The target is a BrnT family toxin from Cyanophyceae, with this sequence: MARSRFYLDRLKSTSNVHFPIEMKYQWDNNKATGNLRKHGIDFADAVSIFKDDLAITIFDERFEEERYVTIGIDALGRVLVVVYTVRGDEIRLISARKATRKEQQQYQEG

Our starting binder is a nanobody, numbered sequentially along its chain: DVQLQASGGGSVQAGGSLRLSCVASQNILGRHVSGWYRQVPGSQRERVALIDSHGILYAGSVEGRFTISRDNAKNSIYLQMNNLKPEDSAVYYCRALGNGEYWGQGTQVTVSS

Folding the sequences together gives this model.
Amino acid sequence: MARSRFYLDRLKSTSNVHFPIEMKYQWDNNKATGNLRKHGIDFADAVSIFKDDLAITIFDERFEEERYVTIGIDALGRVLVVVYTVRGDEIRLISARKATRKEQQQYQEG
Amino acid sequence: DVQLQASGGGSVQAGGSLRLSCVASQNILGRHVSGWYRQVPGSQRERVALIDSHGILYAGSVEGRFTISRDNAKNSIYLQMNNLKPEDSAVYYCRALGNGEYWGQGTQVTVSS
Repeated sequence: MARSRFYLDRLKSTSNVHFPIEMKYQWDNNKATGNLRKHGIDFADAVSIFKDDLAITIFDERFEEERYVTIGIDALGRVLVVVYTVRGDEIRLISARKATRKEQQQYQEG
Repeated sequence: DVQLQASGGGSVQAGGSLRLSCVASQNILGRHVSGWYRQVPGSQRERVALIDSHGILYAGSVEGRFTISRDNAKNSIYLQMNNLKPEDSAVYYCRALGNGEYWGQGTQVTVSS
């Protein structure tokens, strides 16, 4: 099962070398409900892809606001495509769905 | 535990060049959105350049003058800054976003007229 999102707290102190900022995962509950109905993917489960060291992330230049797409494997072994924004230490999920065959191929090739 | 180390800042006169480097402690940059941001005191960090597996994006104010590149074998990204202007003076930070968000420490760039 995916790690608790509470482990991704931003309370780390700084030193001569910056440590990674812990990320929080957030979403609109109405969008999460709609995503579950439409795609069968629970946002709370989808965040487990961010523990996948082999996940691939790209930026989505179609929008003025920074949006990112991560293709990764979740705790259930499904390859998902998750769209989100990042503001400070917060990741805000927009959608999550199973990867197409082409996207699964992209993930497998690295 | 991923660490990013930025270097290459310094002082130059307007019209000069600098090259920034950012080295990751692990082989992550090929799977992450990587790039450079800059910050002037009192302002928010602004995006300068991004690179991912599909392409590159520049801020309009630096397009044509700055070039981002990536060397996955060296776990590094670079920012070549040409024709520098005083308004490019800032602390520059490298960043990688993927299965986590990682920031390097800043490197100061100062451009005098």

Every structure here is computed, and the effect of each sequence change is inferred from a predicted interface, with nothing measured.

In the first trial, the D52S+N99L variant's affinity probably sinks far below that of the parent sequence, meaning our best design so far. In the parent, binder Asp52 in CDR2 lies against target Ile58 and Phe59 and hydrogen-bonds to the Phe59 backbone. Binder Asn99 in CDR3 touches target Phe50 and bonds to Asp53. Serine may be too short for the first bond, and leucine's side chain cannot make the second, but the variant has no reliable placement in which to check.

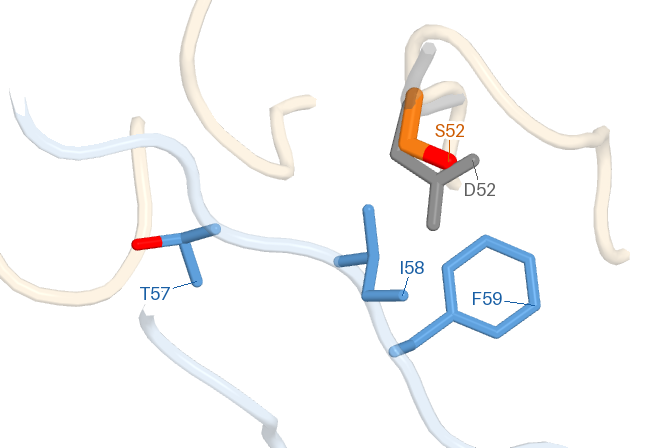
D52S, overlaid on the parent's pose beside target Thr57, Ile58 and Phe59, with the old side chain gray, the new one orange and target residues blue. These views use one predicted model apiece and draw its polar contacts as dashes; some don't hold up in repeat predictions, and the text doesn't count them.

Next, D52V+L57F+Y102L in the binder is predicted to produce much looser binding than the parent sequence. Valine cannot supply Asp52's side-chain bond to the target backbone, which may matter. The other replacements alter binder Leu57, which rests on target Phe59, and binder Tyr102, which rests on target Pro20. How this variant would dock is uncertain.

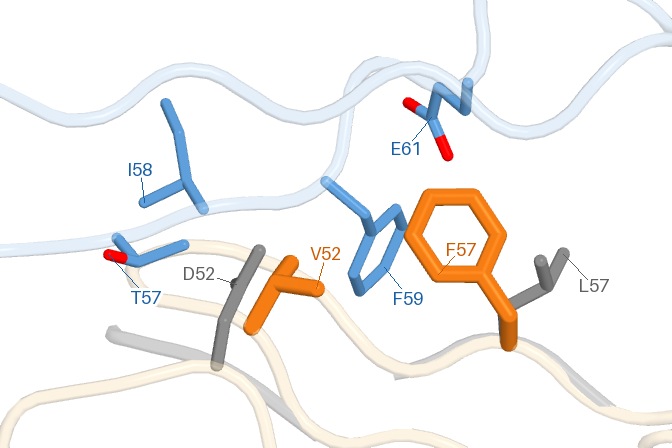
D52V+L57F, superimposed on the parent's pose near target Ile58, Phe59 and Glu61.

The I51K+R95I+E101D replacements severely compromise predicted affinity. Binder Arg95 in CDR3 hydrogen-bonds to target Tyr68, as an isoleucine side chain cannot. Binder Glu101 touches target Met23, while Ile51 only grazes target Phe59, so a lysine there might instead disturb the nanobody's own packing. No dependable complex emerges to separate these possibilities.

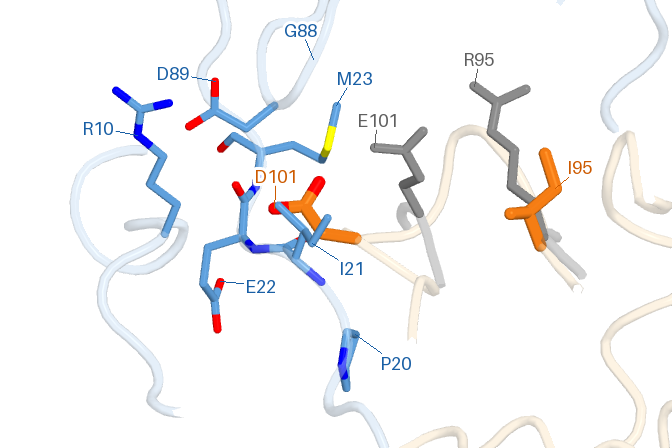
R95I+E101D, laid over the parent's pose with target residues including Arg10, Met23 and Gly88.

The H54R+L57N+N99P variant's engagement with the target likely intensifies. In CDR2, the new Arg54 and Asn57 keep their predecessors' contacts with target Ile58 and Phe59, respectively. Binder Pro99 rests against target Asp53, giving up the bond to it and the Phe50 contact, and framework Tyr37 gains a hydrogen bond to target Tyr68. Proline may stiffen CDR3 in a useful shape, though we cannot isolate its effect. All three replacements enter the parent sequence.

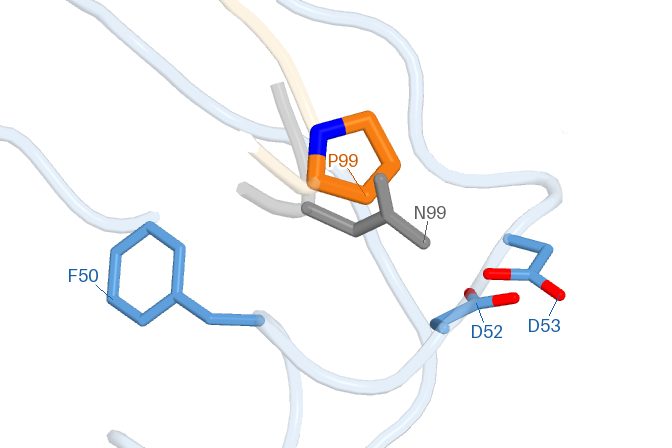
N99P beside target Phe50, Asp52 and Asp53.

For S53L+R54W+L97W, the affinity prediction points down, even though all three positions make more contact. Binder Leu53 reaches target Ile56 and Gln106, and Trp54 adds target Ile71 and Gln106. Binder Trp97 extends beyond target Tyr68 and Val86 to Met23, Ile91 and Tyr84, bonding to the last. However, binder Tyr37 loses its bond to Tyr68. Perhaps the bulky rings strain the surrounding fit.

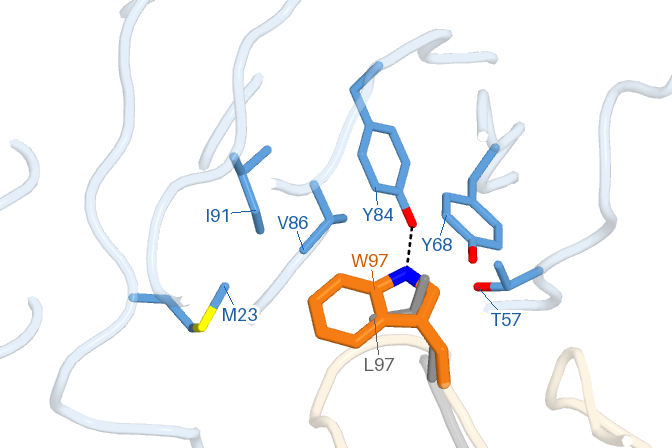
L97W among target Met23, Tyr68, Tyr84, Val86 and Ile91.

The V33L+R54N+G98Y variant's affinity probably falls far below the parent's. Binder Val33 in CDR1 nestles among target Thr57, Ile58, Phe59 and Tyr68. Leucine keeps those neighbors and adds a backbone bond to Thr57. Binder Asn54 gains a bond to target Gln106, while Tyr98 only brushes target Asp53. These contacts do not explain the drop; crowding at 33 or losing glycine's flexibility at 98 might.

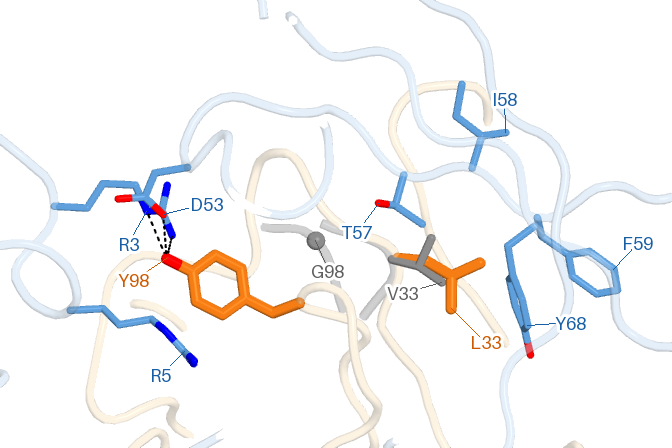
V33L+G98Y with target Asp53, Thr57, Ile58, Phe59 and Tyr68.

Compared with the parent sequence, R31Y+V33I is expected to give much looser binding. Binder Arg31 in CDR1 leans on target Leu54, bonds to its backbone, and pairs backbone to backbone with target Thr57. A rigid aromatic ring there, or an extra carbon at the closely surrounded position 33, could upset that approach. The variant's position is too uncertain to tell.

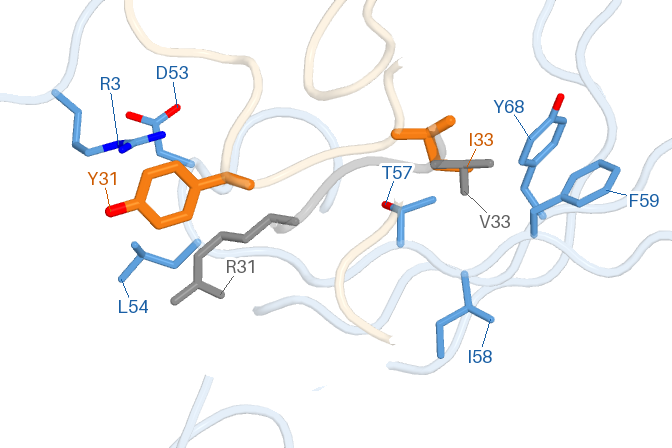
R31Y+V33I near target Leu54, Thr57, Phe59 and Tyr68.

The V33A+R54H+I56T replacements sharply reduce computed affinity. Shrinking binder Val33 to alanine loses its contact with target Phe59, and framework Arg47 loses a salt bridge to target Glu66. Binder His54 still meets target Ile58, and Thr56 remains peripheral. New hydrogen bonds form, including one from His54 to target Gln106, but they may be poor compensation for a gap in the hydrophobic packing.

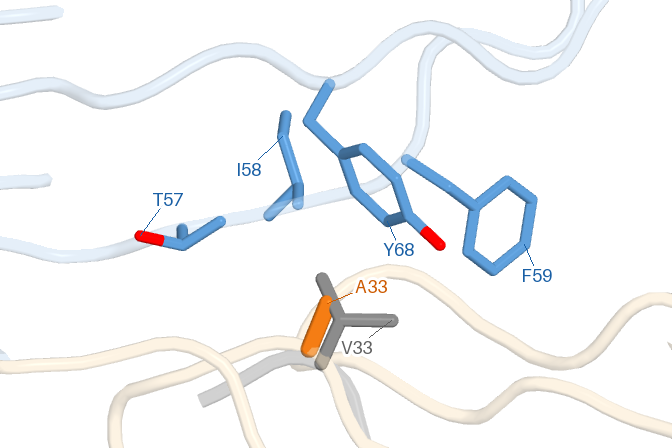
V33A facing target Thr57, Ile58, Phe59 and Tyr68.

With R31W+R95Y, engagement with the target likely fades a great deal. Two long, flexible, positively charged binder side chains become aromatic ones. That plausibly disrupts the bonds from Arg31 to the target's Leu54 backbone and from Arg95 to target Tyr68, although the prediction settles on no trustworthy arrangement.

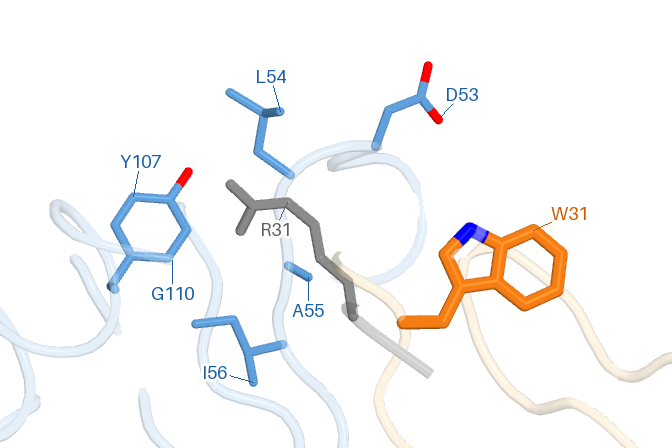
R31W, overlaid on the parent's pose near target Asp53, Leu54, Ala55 and Ile56.

For S53I+G100R+E101D, the affinity prediction points up. Binder Ser53 in CDR2 hardly reaches target Ile56 and Ile58, whereas isoleucine settles against both and against Gln106. Covering those nonpolar strand residues may help, but other things change too. Binder Arg100 finds target Pro20, where glycine had no stable partner, Asn57 bonds to target Glu61, and Pro99 meets target Phe50. Binder Asp101 stays at the margin. We carry all three replacements forward.

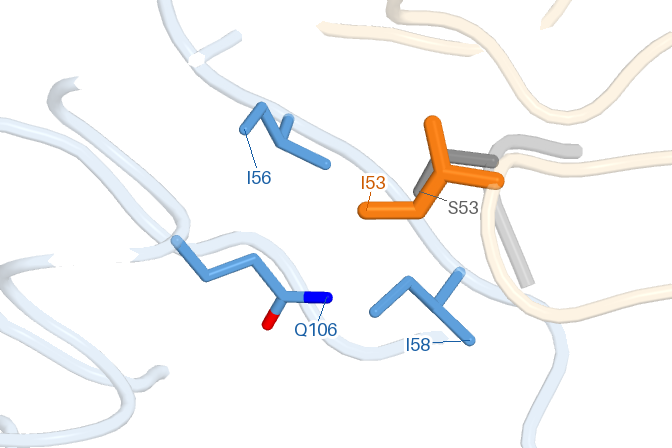
S53I beside target Ile56, Ile58 and Gln106.

The H32Y+L97I variant's affinity probably rises above that of this new parent. Locally, little changes: binder Tyr32 skims target Thr57 as histidine did, and Ile97 keeps leucine's contacts with target Tyr68 and Val86. Nearby, though, binder Arg31 gains a bond to the target's Asp53 backbone, and the backbone of binder Gly98 bonds to target Tyr84. The benefit may therefore come from how the loops sit. Both replacements join the parent sequence.

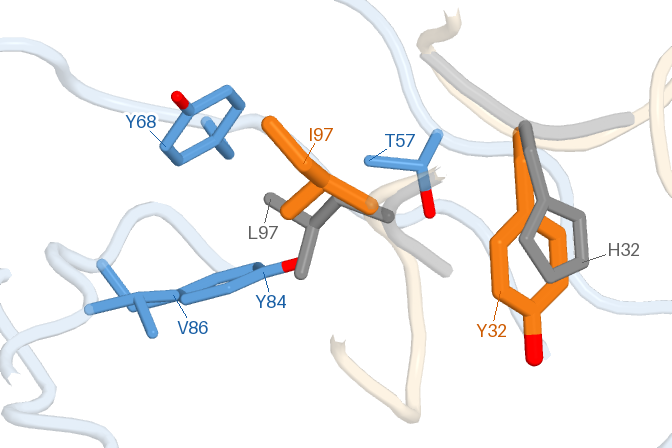
H32Y+L97I with target Thr57, Tyr68, Tyr84 and Val86.

Set against that parent, L50F+R54K+P99S produces much looser predicted binding. In CDR2, binder Phe50 and Lys54 preserve the contacts with target Phe59 and Ile58. Binder Ser99 stays on the target's own Phe50 and adds a bond to the target's Asp52 backbone. Binder Asn57 comes away from Phe59, perhaps displaced by the larger ring, but that hardly accounts for so large a drop.

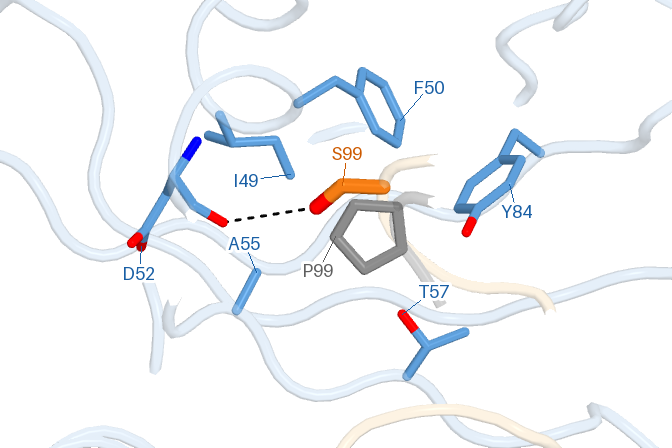
P99S near target Phe50, Asp52 and Tyr84.

The Y32T+R54S+N57G replacements badly compromise modelled affinity. Binder Ser54 scarcely reaches target Ile58, and Gly57 has no side chain to lay against target Phe59. Binder Thr32 remains marginal, while Gly98 loses its bond to target Tyr84. A reasonable reading is that the smaller residues leave too much of the target's strand uncovered.

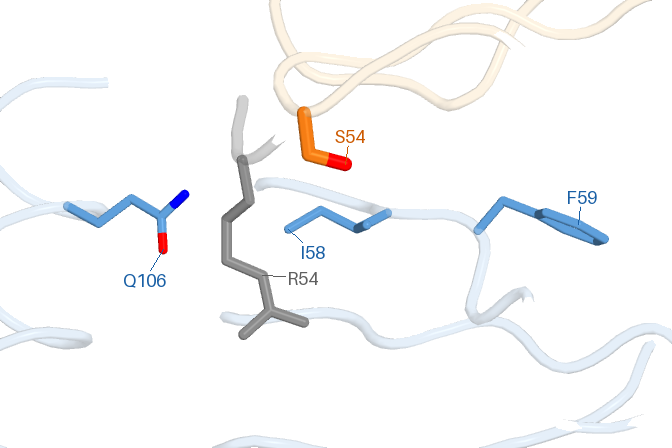
R54S beside target Ile58, Phe59 and Gln106.

The R54Q+I97L+P99R variant's engagement likely fades. Binder Arg99 gains a salt bridge to target Asp53, and Gln54 and Leu97 retain the existing packing partners. Yet the bonds that arrived with H32Y+L97I disappear: binder Gly98 releases target Tyr84, and binder Arg31 switches from the target backbone at Asp53 to Leu54. This fits a role for Ile97 in positioning the loops, though losing proline could also contribute.

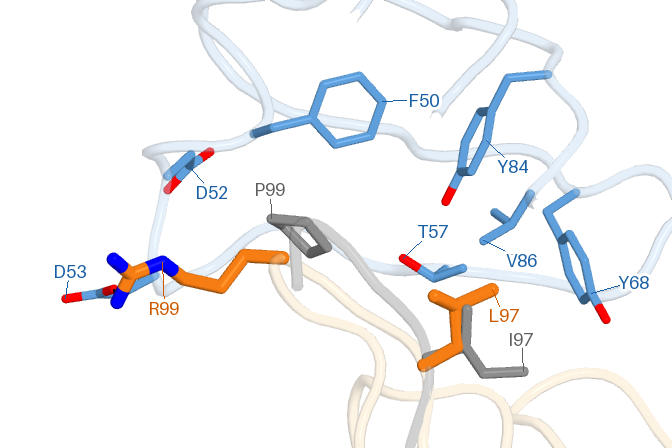
I97L+P99R with target Phe50, Asp53, Tyr68, Tyr84 and Val86.

For Y32F+D52T+I97S, the affinity prediction points steeply down, and no convincing docked structure appears. Binder Tyr32 has little direct contact to lose. Threonine, however, lacks the charge and reach that Asp52 brings to the target's Phe59 backbone, and serine offers little of Ile97's nonpolar surface to target Tyr68 and Val86. Either could be costly.

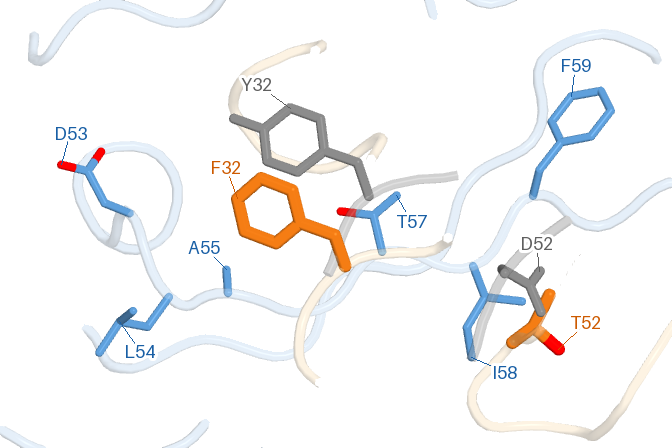
Y32F+D52T, superimposed on the parent's pose near target Thr57, Ile58 and Phe59.

The L50F+R95Y variant's affinity probably sinks far beneath the parent's. Binder Arg95 by now makes a salt bridge to target Glu66 as well as its bond to Tyr68. Tyrosine makes neither and meets target Tyr7 as the nanobody shifts. Binder Phe50 still touches target Phe59, but framework Tyr37 leaves Glu66 for target Leu11. Arginine's charge may thus help set the binder's orientation.

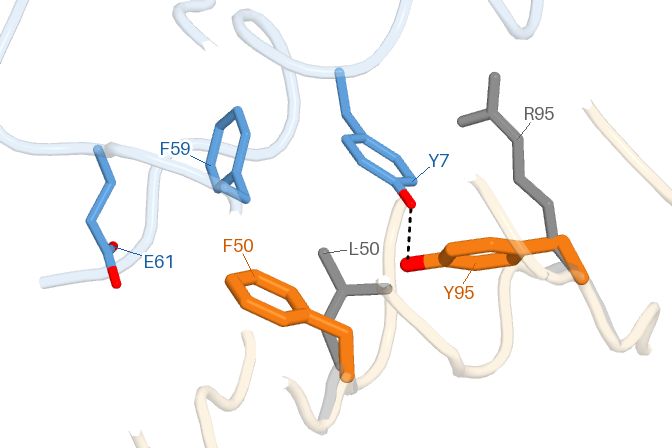
L50F+R95Y near target Tyr7, Phe59 and Glu61, with the parent laid onto the variant's pose.

V33S+L50K+D101G is expected to bind much more loosely than the parent sequence. Binder Ser33 loses target Phe59, just as alanine did. Binder Lys50 keeps Phe59 and bonds to target Tyr68, while the bonds from binder Arg95 to Tyr68 and from Gly98 to target Tyr84 vanish. Binder Gly101 remains on the fringe. Polar side chains may be ill suited to the aromatic surface facing positions 33 and 50.

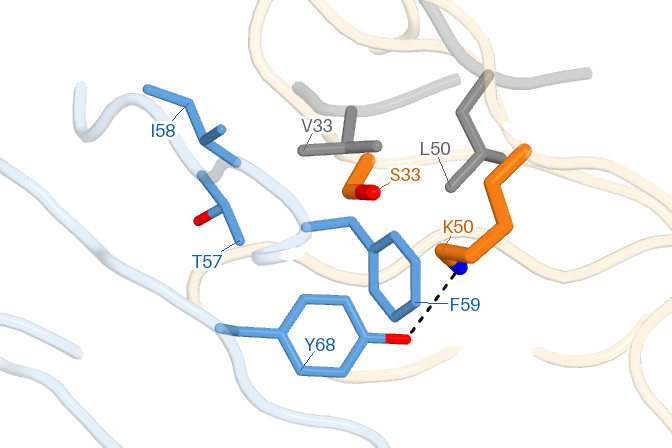
V33S+L50K facing target Thr57, Ile58, Phe59 and Tyr68.

The Y32R+V33P+I97G replacements greatly weaken predicted affinity. Binder Arg32 only grazes target Thr57, and Pro33 keeps valine's neighbors, but Gly97 loses target Val86 and nearly loses Tyr68. The nanobody moves, breaking the bonds from its Arg31 to target Asp53 and its Tyr37 to target Glu66. A cavity at 97 or proline's constrained backbone could be responsible.

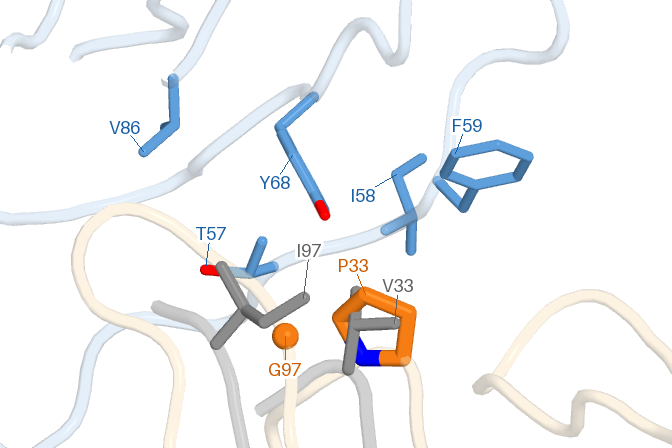
V33P+I97G with target Thr57, Phe59, Tyr68 and Val86.

The best design overall carries H32Y+S53I+H54R+L57N+L97I+N99P+G100R+E101D. Its interface is confidently modelled, and it is predicted to bind far better than the starting nanobody. Here is its sequence: DVQLQASGGGSVQAGGSLRLSCVASQNILGRYVSGWYRQVPGSQRERVALIDIRGINYAGSVEGRFTISRDNAKNSIYLQMNNLKPEDSAVYYCRAIGPRDYWGQGTQVTVSS

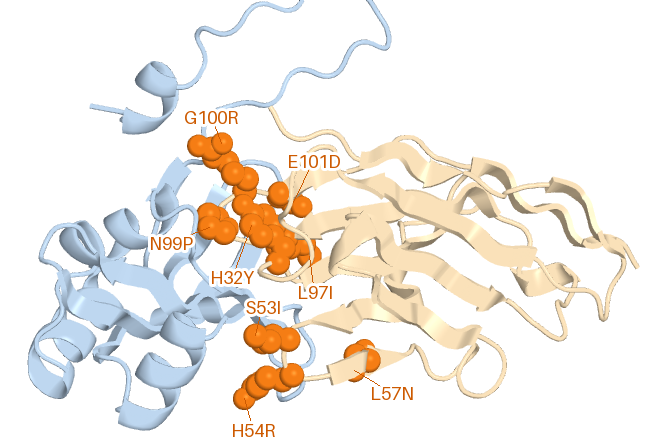
The whole final complex, with the target pale blue, the binder pale orange and side chains that differ from the start as orange spheres.

So what does this target want? Because replacements always come in groups here, each preference is an inference. The predictions favor a binder that covers the target strand from Ile56 to Phe59 and hydrogen-bonds to its backbone. Binder Arg31 and Asp52 supply those bonds. Moderately sized aliphatic residues, Val33, Leu50 and Ile53, supply the cover, helped by the long Arg54 on target Ile58 and by Asn57 on target Phe59.

In CDR3, they favor a positive Arg95 that joins framework Tyr37 at target Glu66, and a branched, nonpolar Ile97 against target Tyr68 and Val86. Next come a flexible Gly98, whose backbone bonds to target Tyr84, and a rigid Pro99 on target Phe50.

The predictions disfavor designs that replace binder Asp52, make Val33 larger, smaller or polar, put aromatic rings at 31, 50 or 95, or make 97 very bulky or very small. Extra contacts alone are a poor guide, since several variants gain a hydrogen bond or salt bridge and are still predicted to bind less well.